Scientist: The target is a tail length tape-measure protein from the tailed phages, Caudoviricetes, possibly just one domain of it. The binder is a nanobody, and both chains are numbered sequentially.

Target sequence: MKYTENDIKEGMKLICTQDGGFDWWTKGGIYTVANKCILDNFGDSAESGYILDSLNNECSFVKFEIFEYPTATITVDVEQRLNDKIEALSVERQNIFDKMERMDRQEVKLRDKINKLKEAKKPLEILKEFK

Starting nanobody: QVQLVESGGGVVQTGDSLMLSCTVSGHTSSINVMGWFRQTPRKQREFVAAITSGRGETIYGNSVKGRFTVSRDNAKNMVYLRMNSLKPEDTAVYFCAVSLRKHPQGIPPEEYDYWGQGTQVTVSS

The two are predicted to dock like this:
């Protein structure tokens, strides 16, 4: 059964389940209907026709579903999954930072070697002046 | 202003493969969707395939799903349609098109702003 304009209600929540490869929408993002529209991540409106096309599987790139806030138990599960993901990403970020620090130390070693060679050349420069 | 030129059409036999190319030039930075359509005489244009400019998500018409592949080369501003297992029913003029529409639905031809002149594909039995 297809959704119609009468199914698009003020305050209705929609969850993006597929972002279509565009930054306008975030997979997992929740968007609220106001004045028969939702606003994308940049504040541009998508009207009820676009919403209906997605709900009725007539939009091939971006998919929304009607979202109802979960019970307290479901909310705790979602929060825990988000915290687990944040922790995993934080570990990955730290690993990248550690690699950057190692590379920085290598760069400093090369700089110091170059400076030592430049200092070794100073006696040669002085000798060239007495010719 | 965007200009589109298709190439690679021709006469082939049932079961053959063919690859169409579309060269996209002009103001390409605002293109959000690149699509392929086909048309036979006395019929409306039929959606074949499309690909998004961002992460390259693809969609296909039901009659070509599993047989055709759309792809792109952003460095060359090219869009491709690889057509495998061709059938006489695939005989048509194939058009490349692009959409600059924000929040595209993806399939309606009226969403596409610029069109090529088309290239003929004829599949003999």
């Amino acid at each position: 059964m297809k959704y119609t304009e009468n199914d698009i209600k003020e305050g209705m929540k929609l969850i993006c389940t597929q972002d279509g490869g565009f930054d306008w929408w975030t997979k997992g993002g929740i968007y609220t209907v106001a004045n028969k529209c939702i606003l994308d991540n940049f504040g541009d409106s998508a009207e009820s026709g676009y919403i209906l096309d997605s709900l009725n599987n007539e939009c091939s790139f971006v998919k929304f579903e009607i979202f109802e806030y979960p019970t307290a138990t479901i909310t705790v599960d979602v929060e825990q999954r988000l915290n687990d993901k944040i922790e995993a990403l934080s570990v990955e970020r730290q690993n990248i930072f550690d690699k950057m620090e190692r590379m920085d130390r290598q760069e400093v070693k090369l700089r110091d070697k170059i400076n030592k060679l430049k200092e070794a050349k100073k006696p040669l420069e002085i000798l060239k002046e007495f010719k | 202003q965007v200009q589109l030129v298709e190439s690679g059409g021709g006469v082939v036999q049932t079961g053959d493969s063919l690859m169409l190319s579309c060269t996209v030039s002009g103001h390409t930075s605002s293109i959000n969707v690149m699509g392929w359509f086909r048309q036979t005489p006395r019929k409306q244009r039929e959606f074949v395939a499309a690909i998004t400019s961002g992460r390259g998500e693809t969609i296909y018409g039901n009659s070509v799903k599993g047989r055709f592949t759309v792809s792109r080369d952003n460095a060359k501003n090219m869009v491709y349609l690889r057509m495998n297992s061709l059938k006489p029913e695939d005989t048509a003029v194939y058009f490349c098109a692009v959409s600059l529409r924000k929040h595209p639905q993806g399939i309606p031809p009226e969403e596409y702003d610029y069109w090529g002149q088309g290239t003929q594909v004829t599949v003999s039995s």

Where does it sit?

Colleague: On a patch of mostly loops, with aromatic target residues F22, W24, W25, Y50 and F61 and acidic ones such as D40, D44 and D53. The binder's CDR1 and CDR2 lie around F61 and the G20 to W24 loop, while CDR3 reaches the acids. All structures and outcomes here are computed, not measured, and may be mistaken.

Scientist: The first trial mutates the binder with I51V+T58P+P104V. What happens?

Colleague: It is expected to be a much stronger binder and becomes the baseline. In CDR3, P104 rested on target F22 and W24, whereas valine only grazes F22, Y50 and F61. Its neighbours gain, though: K102 forms a backbone hydrogen bond to target W24, and Q105 reaches target S60. Framework F47 also meets target C59. Removing proline may let the loop settle better, but the CDR2 mutations could matter too, despite making little or no contact.

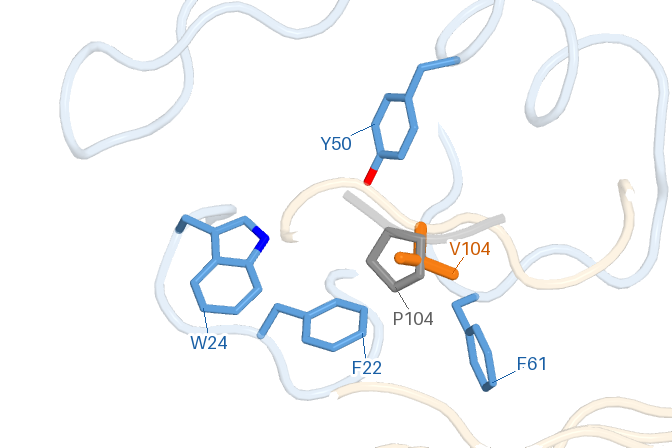
P104V near target F22, W24, Y50 and F61, with the old side chain gray, the new one orange and target residues blue. Throughout, dashed lines are the polar contacts of just the one model drawn; the text goes by what most predictions agree on, which may be fewer bonds.

Scientist: From that baseline, what about V51I+V104P+Q105Y?

Colleague: A much weaker binder is expected, so the baseline stays. Q105 in CDR3 hydrogen-bonds to the backbone of target Y50 and V62, and pairs its own backbone with F61. Tyrosine lies against target Y50 and D53 without those bonds. That looks costly, but the two accompanying reversions cloud the blame.

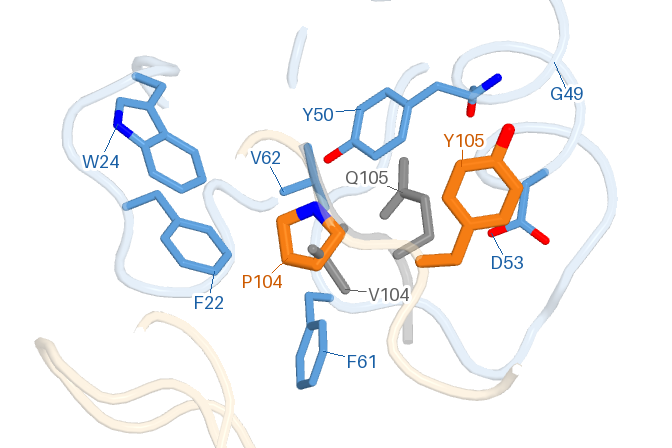
Q105Y and V104P beside target F22, W24, Y50, D53, F61 and V62.

Scientist: And T52G+R55N+V104Y?

Colleague: That is expected to bind far more weakly. In CDR2, glycine gives up most of T52's packing on target F22 and F61, and asparagine cannot keep R55's salt bridge to target D23. The larger Y104 makes only glancing contact, and Q105 loses two hydrogen bonds. Any of these could contribute.

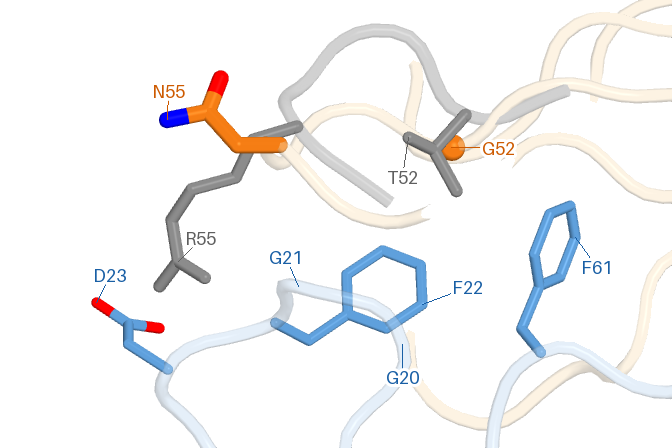
T52G and R55N near target G21, F22, D23 and F61.

Scientist: What does G56D do alone?

Colleague: It gives what should be a much weaker binder. This CDR2 glycine only brushes target G20 and G21. Aspartate hydrogen-bonds to their backbone, but brings negative charge close to target D19, and R55's salt bridge to D23 disappears. Those costs seem to outweigh the new bonds.

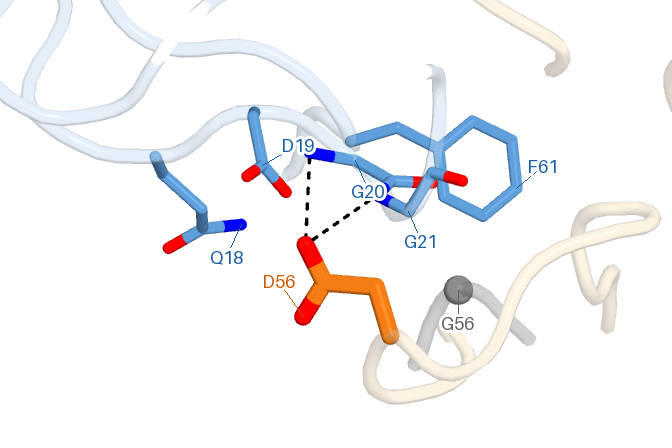
G56D beside target D19, G20 and G21.

Scientist: How does I59G fare?

Colleague: Predicted binding is much weaker. The binder's I59, in CDR2, covers target C59, S60 and F61, while glycine hardly reaches F61. Binder V33 and F47 also lose their contacts with F61 and C59, respectively, so isoleucine probably supports a whole hydrophobic cluster.

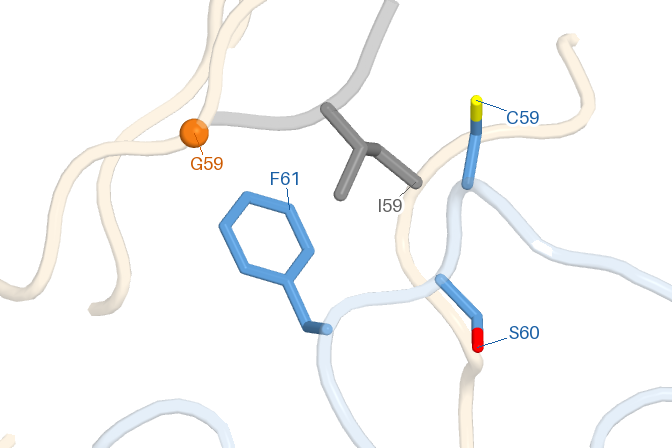
I59G facing target C59, S60 and F61.

Scientist: What about G56H?

Colleague: Expect a much weaker binder. Histidine adds a hydrogen bond to target Q18 and leans on G20 and F61, yet R55 loses its hold on target G21 and D23. Since aspartate also breaks that salt bridge, the loop may need glycine's small size or backbone freedom to position R55.

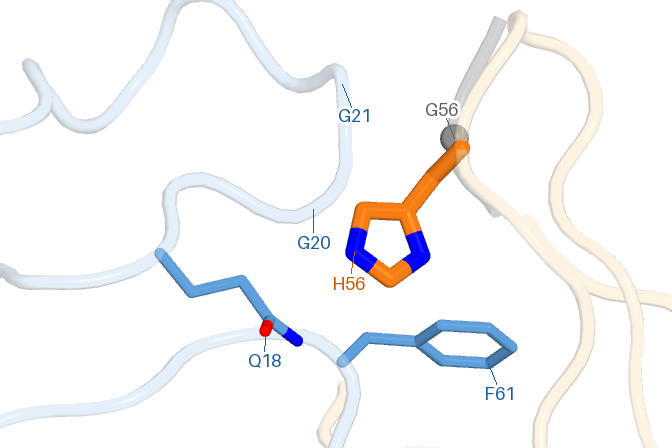
G56H near target Q18, G20, G21 and F61.

Scientist: In CDR3, what comes of Q105F+G106L+I107M?

Colleague: The combination is expected to be a far weaker binder. L106 gains packing on target C59 and F61, but M107 keeps only C59 of isoleucine's partners, and F105 sits against target G49, Y50 and D53 without glutamine's hydrogen bonds. H103 also loses its bond to the backbone of target S45. Greasy contact seems a poor substitute for this polar network.

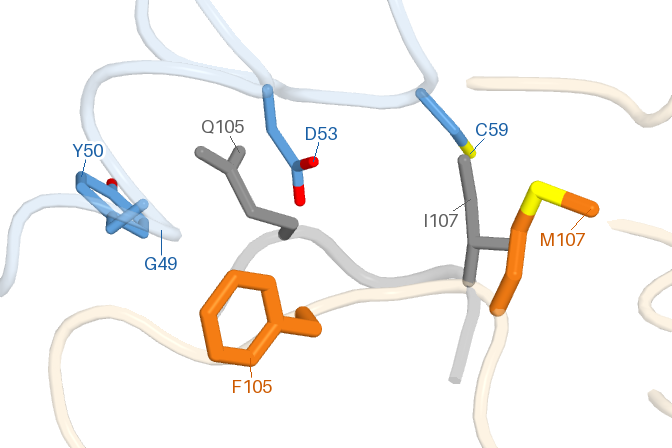
Q105F and I107M near target G49, Y50, D53 and C59, with the old binder laid onto the new pose.

Scientist: And N32D+V51I+I59L?

Colleague: These are modelled to give a much weaker binder. D32 in CDR1 presses more closely on target W24, I51 still just skims F61, and L59 meets the same three target residues as isoleucine. Those contacts don't explain the drop. Elsewhere, F47 leaves target C59 and K102 loses its bond to W24, but no single mutation can be held responsible.

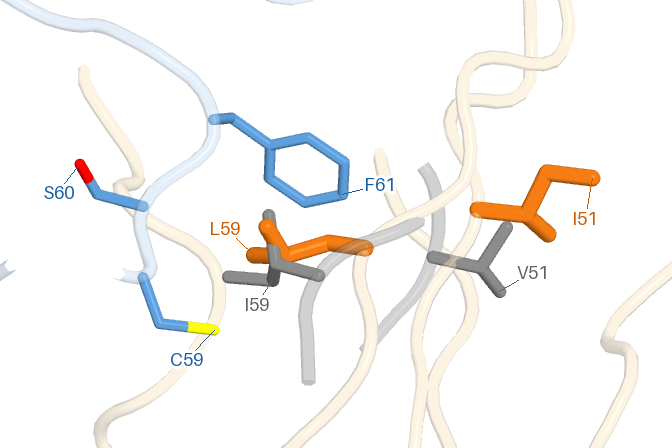
I59L and V51I near target C59, S60 and F61.

Scientist: What does V104T change?

Colleague: It is expected to be a weaker binder. Threonine has nearly valine's shape and makes the same light contacts with target F22, Y50 and F61. Q105 gains a hydrogen bond, while F47 comes off target C59. A hydroxyl may suit these aromatic surroundings less than a methyl does, though the contacts settle little.

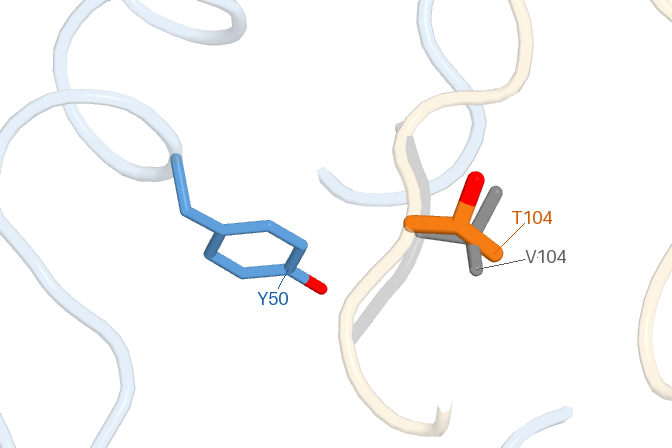
V104T next to target Y50.

Scientist: How about H103Y+V104F+Q105F?

Colleague: The prediction is a much weaker binder. H103 in CDR3 nestles among target W25, D44, A46 and Y50, hydrogen-bonding to D40 and the S45 backbone. Tyrosine keeps the D40 bond and shifts the backbone bond to D44, and F104 rests on target F22 and F61. However, F105 lacks glutamine's bonds, and R55's salt bridge goes. Every trial replacing Q105 so far fares badly, though always alongside other mutations.

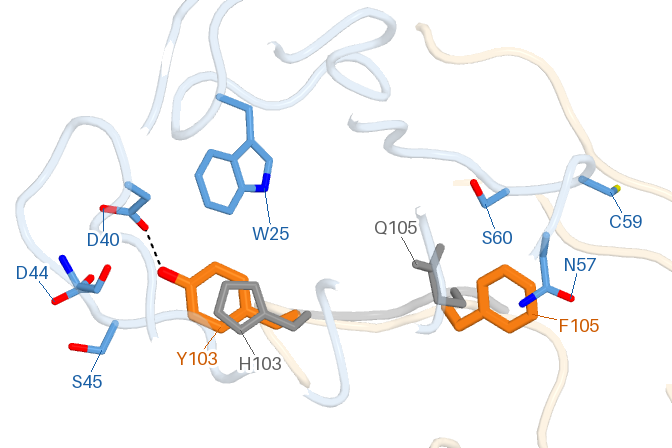
H103Y and Q105F near target W25, D40, D44, S45, C59 and S60, with the old binder laid onto the new pose.

Scientist: What happens with I107P?

Colleague: This is expected to be a stronger binder, and it becomes the baseline. Isoleucine in CDR3 touches target N57, C59 and S60, while proline retains only C59, so added contact isn't the explanation. Proline restricts the backbone and may hold the loop in its bound shape.

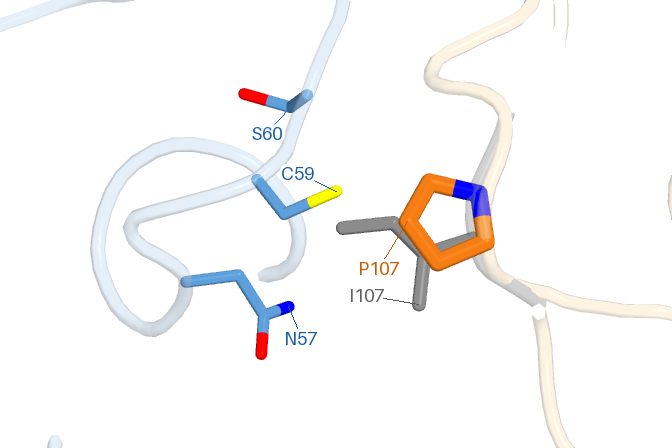
I107P beside target N57, C59 and S60.

Scientist: On that baseline, what about H103P?

Colleague: It should be a much weaker binder. Proline moves onto target F22, W24 and F61 and makes a backbone hydrogen bond to Y50, but abandons histidine's bonds to D40 and S45. K102 loses its bond to target W24 as well. The histidine's pocket appears to be left unfilled.

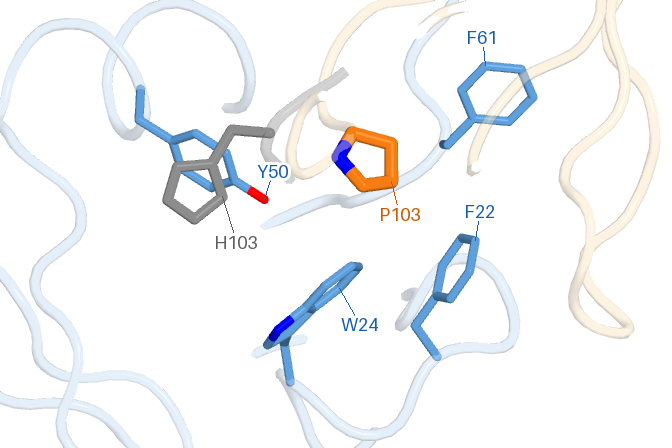
H103P among target F22, W24, Y50 and F61, with the old binder laid onto the new pose.

Scientist: And H103R?

Colleague: Much weaker binding is expected. Arginine forms a salt bridge with target D40 and hydrogen-bonds to the D44 and S45 backbone, but no longer packs against W25, and K102's bond to W24 is lost. Complementary charge apparently cannot replace the fit of a compact ring.

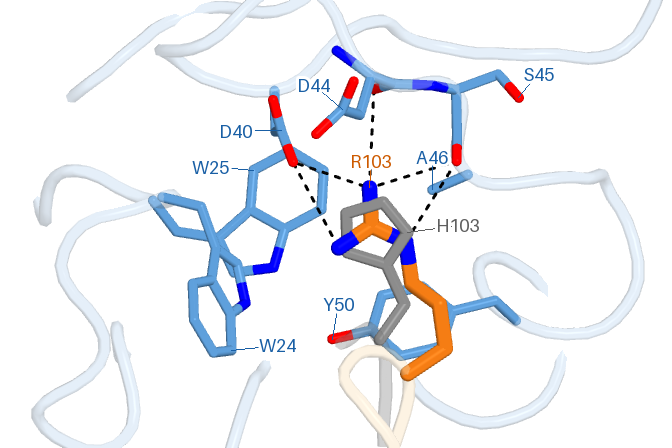
H103R near target W24, W25, D40, D44, S45 and Y50.

Scientist: What of V33D+E57P+G106N?

Colleague: This variant is expected to be a far weaker binder. In the baseline, CDR1's V33 rests on target F61, which binder E57 and G106 touch lightly. The variant has no reliable placement, so its contacts are unknown. A charge against that hydrophobic ring could be harmful, as could altering the backbone preferences of the other two loops.

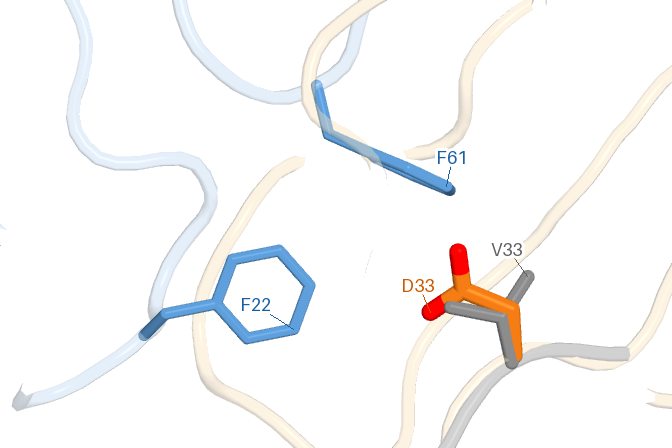
V33D near target F22 and F61, with the variant laid onto the earlier design's pose.

Scientist: How does T52D do?

Colleague: It comes out as a much weaker binder in the predictions. Aspartate still lies against target F22 and F61, but K102's bond to W24 goes. Partly burying a charge between two phenyl rings probably costs more than burying neutral threonine.

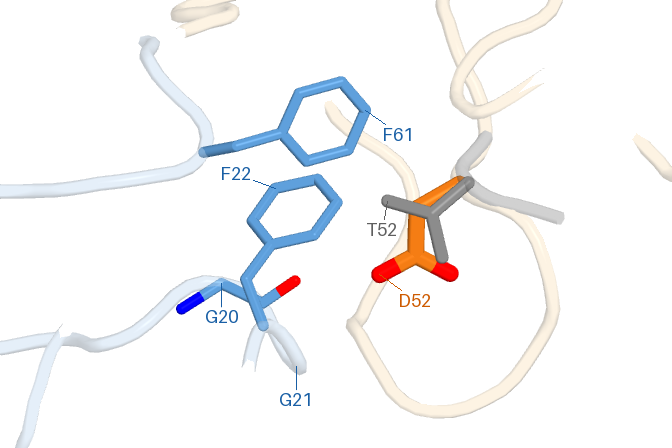
T52D beside target F22 and F61.

Scientist: What about H103I?

Colleague: It is expected to bind much more weakly. Isoleucine only grazes target F22, W24 and Y50, and cannot make histidine's side-chain hydrogen bonds. The whole binder shifts, with F47 leaving target C59 and I59 leaving S60. That suggests H103 helps anchor the pose.

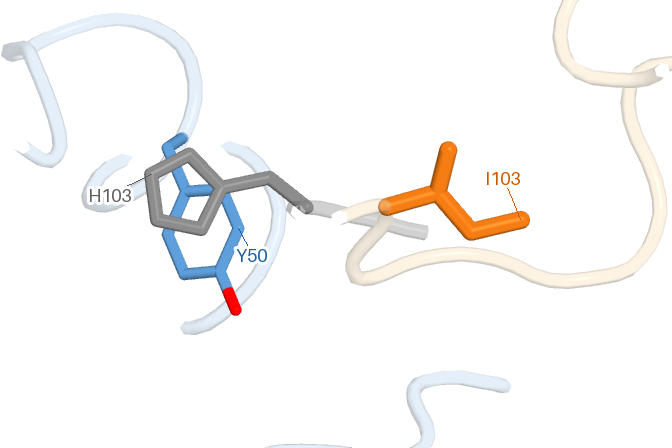
H103I near target Y50, with the old binder laid onto the new pose.

Scientist: And H103L?

Colleague: Here too, a much weaker binder is expected. Leucine stays against target W25, A46 and Y50, but the bonds to D40 and S45 vanish, along with K102's bond to W24. Taken with the other replacements, this suggests the pocket needs both histidine's shape and its polarity.

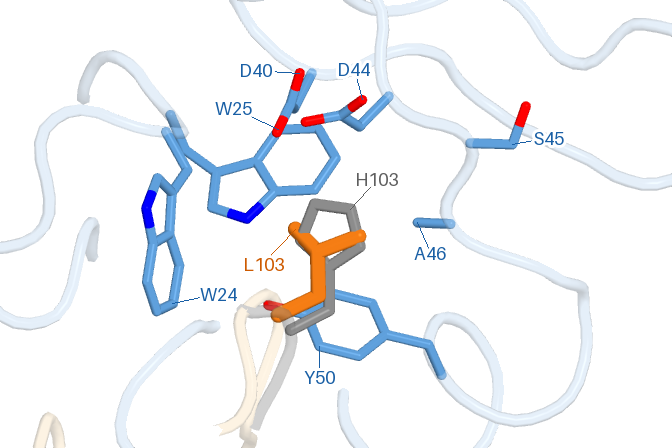
H103L among target W25, D40, S45, A46 and Y50.

Scientist: Which design is best overall?

Colleague: The baseline carrying I51V+T58P+P104V+I107P. It is expected to be a much stronger binder than the start, and its interface is modelled with confidence.

Final nanobody: QVQLVESGGGVVQTGDSLMLSCTVSGHTSSINVMGWFRQTPRKQREFVAAVTSGRGEPIYGNSVKGRFTVSRDNAKNMVYLRMNSLKPEDTAVYFCAVSLRKHVQGPPPEEYDYWGQGTQVTVSS

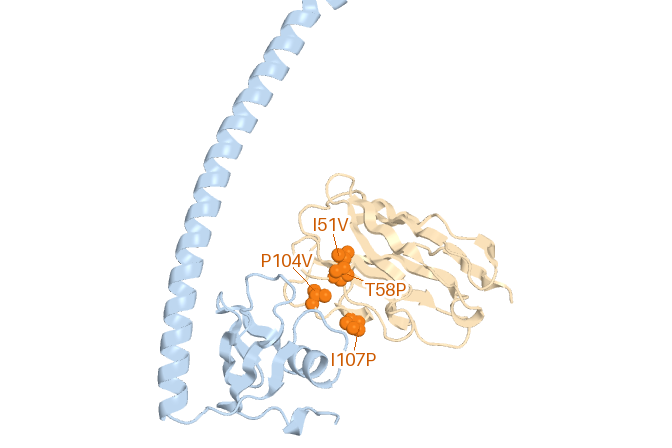
The whole final complex, with the target pale blue, the binder pale orange and the side chains that differ from the start as orange spheres.

Scientist: So what does this target want from a binder?

Colleague: The predictions favor a compact, uncharged surface over target F22 and the C59 to F61 stretch, supplied by binder V33, F47, A50, T52 and I59. They favor positive side chains facing the acids, with R55 at target D23 and K102 at D40 and D44. In CDR3, they favor histidine at 103 for packing and hydrogen bonding together, valine over threonine at 104, and proline at 107. Glutamine at 105 seems valuable for bonding to the target's backbone, though it is never changed alone.

They argue against replacing binder H103 or G56, stripping the side chain from I59, putting negative charge against target F22 and F61 or near D19, and trading hydrogen bonds for aromatic bulk.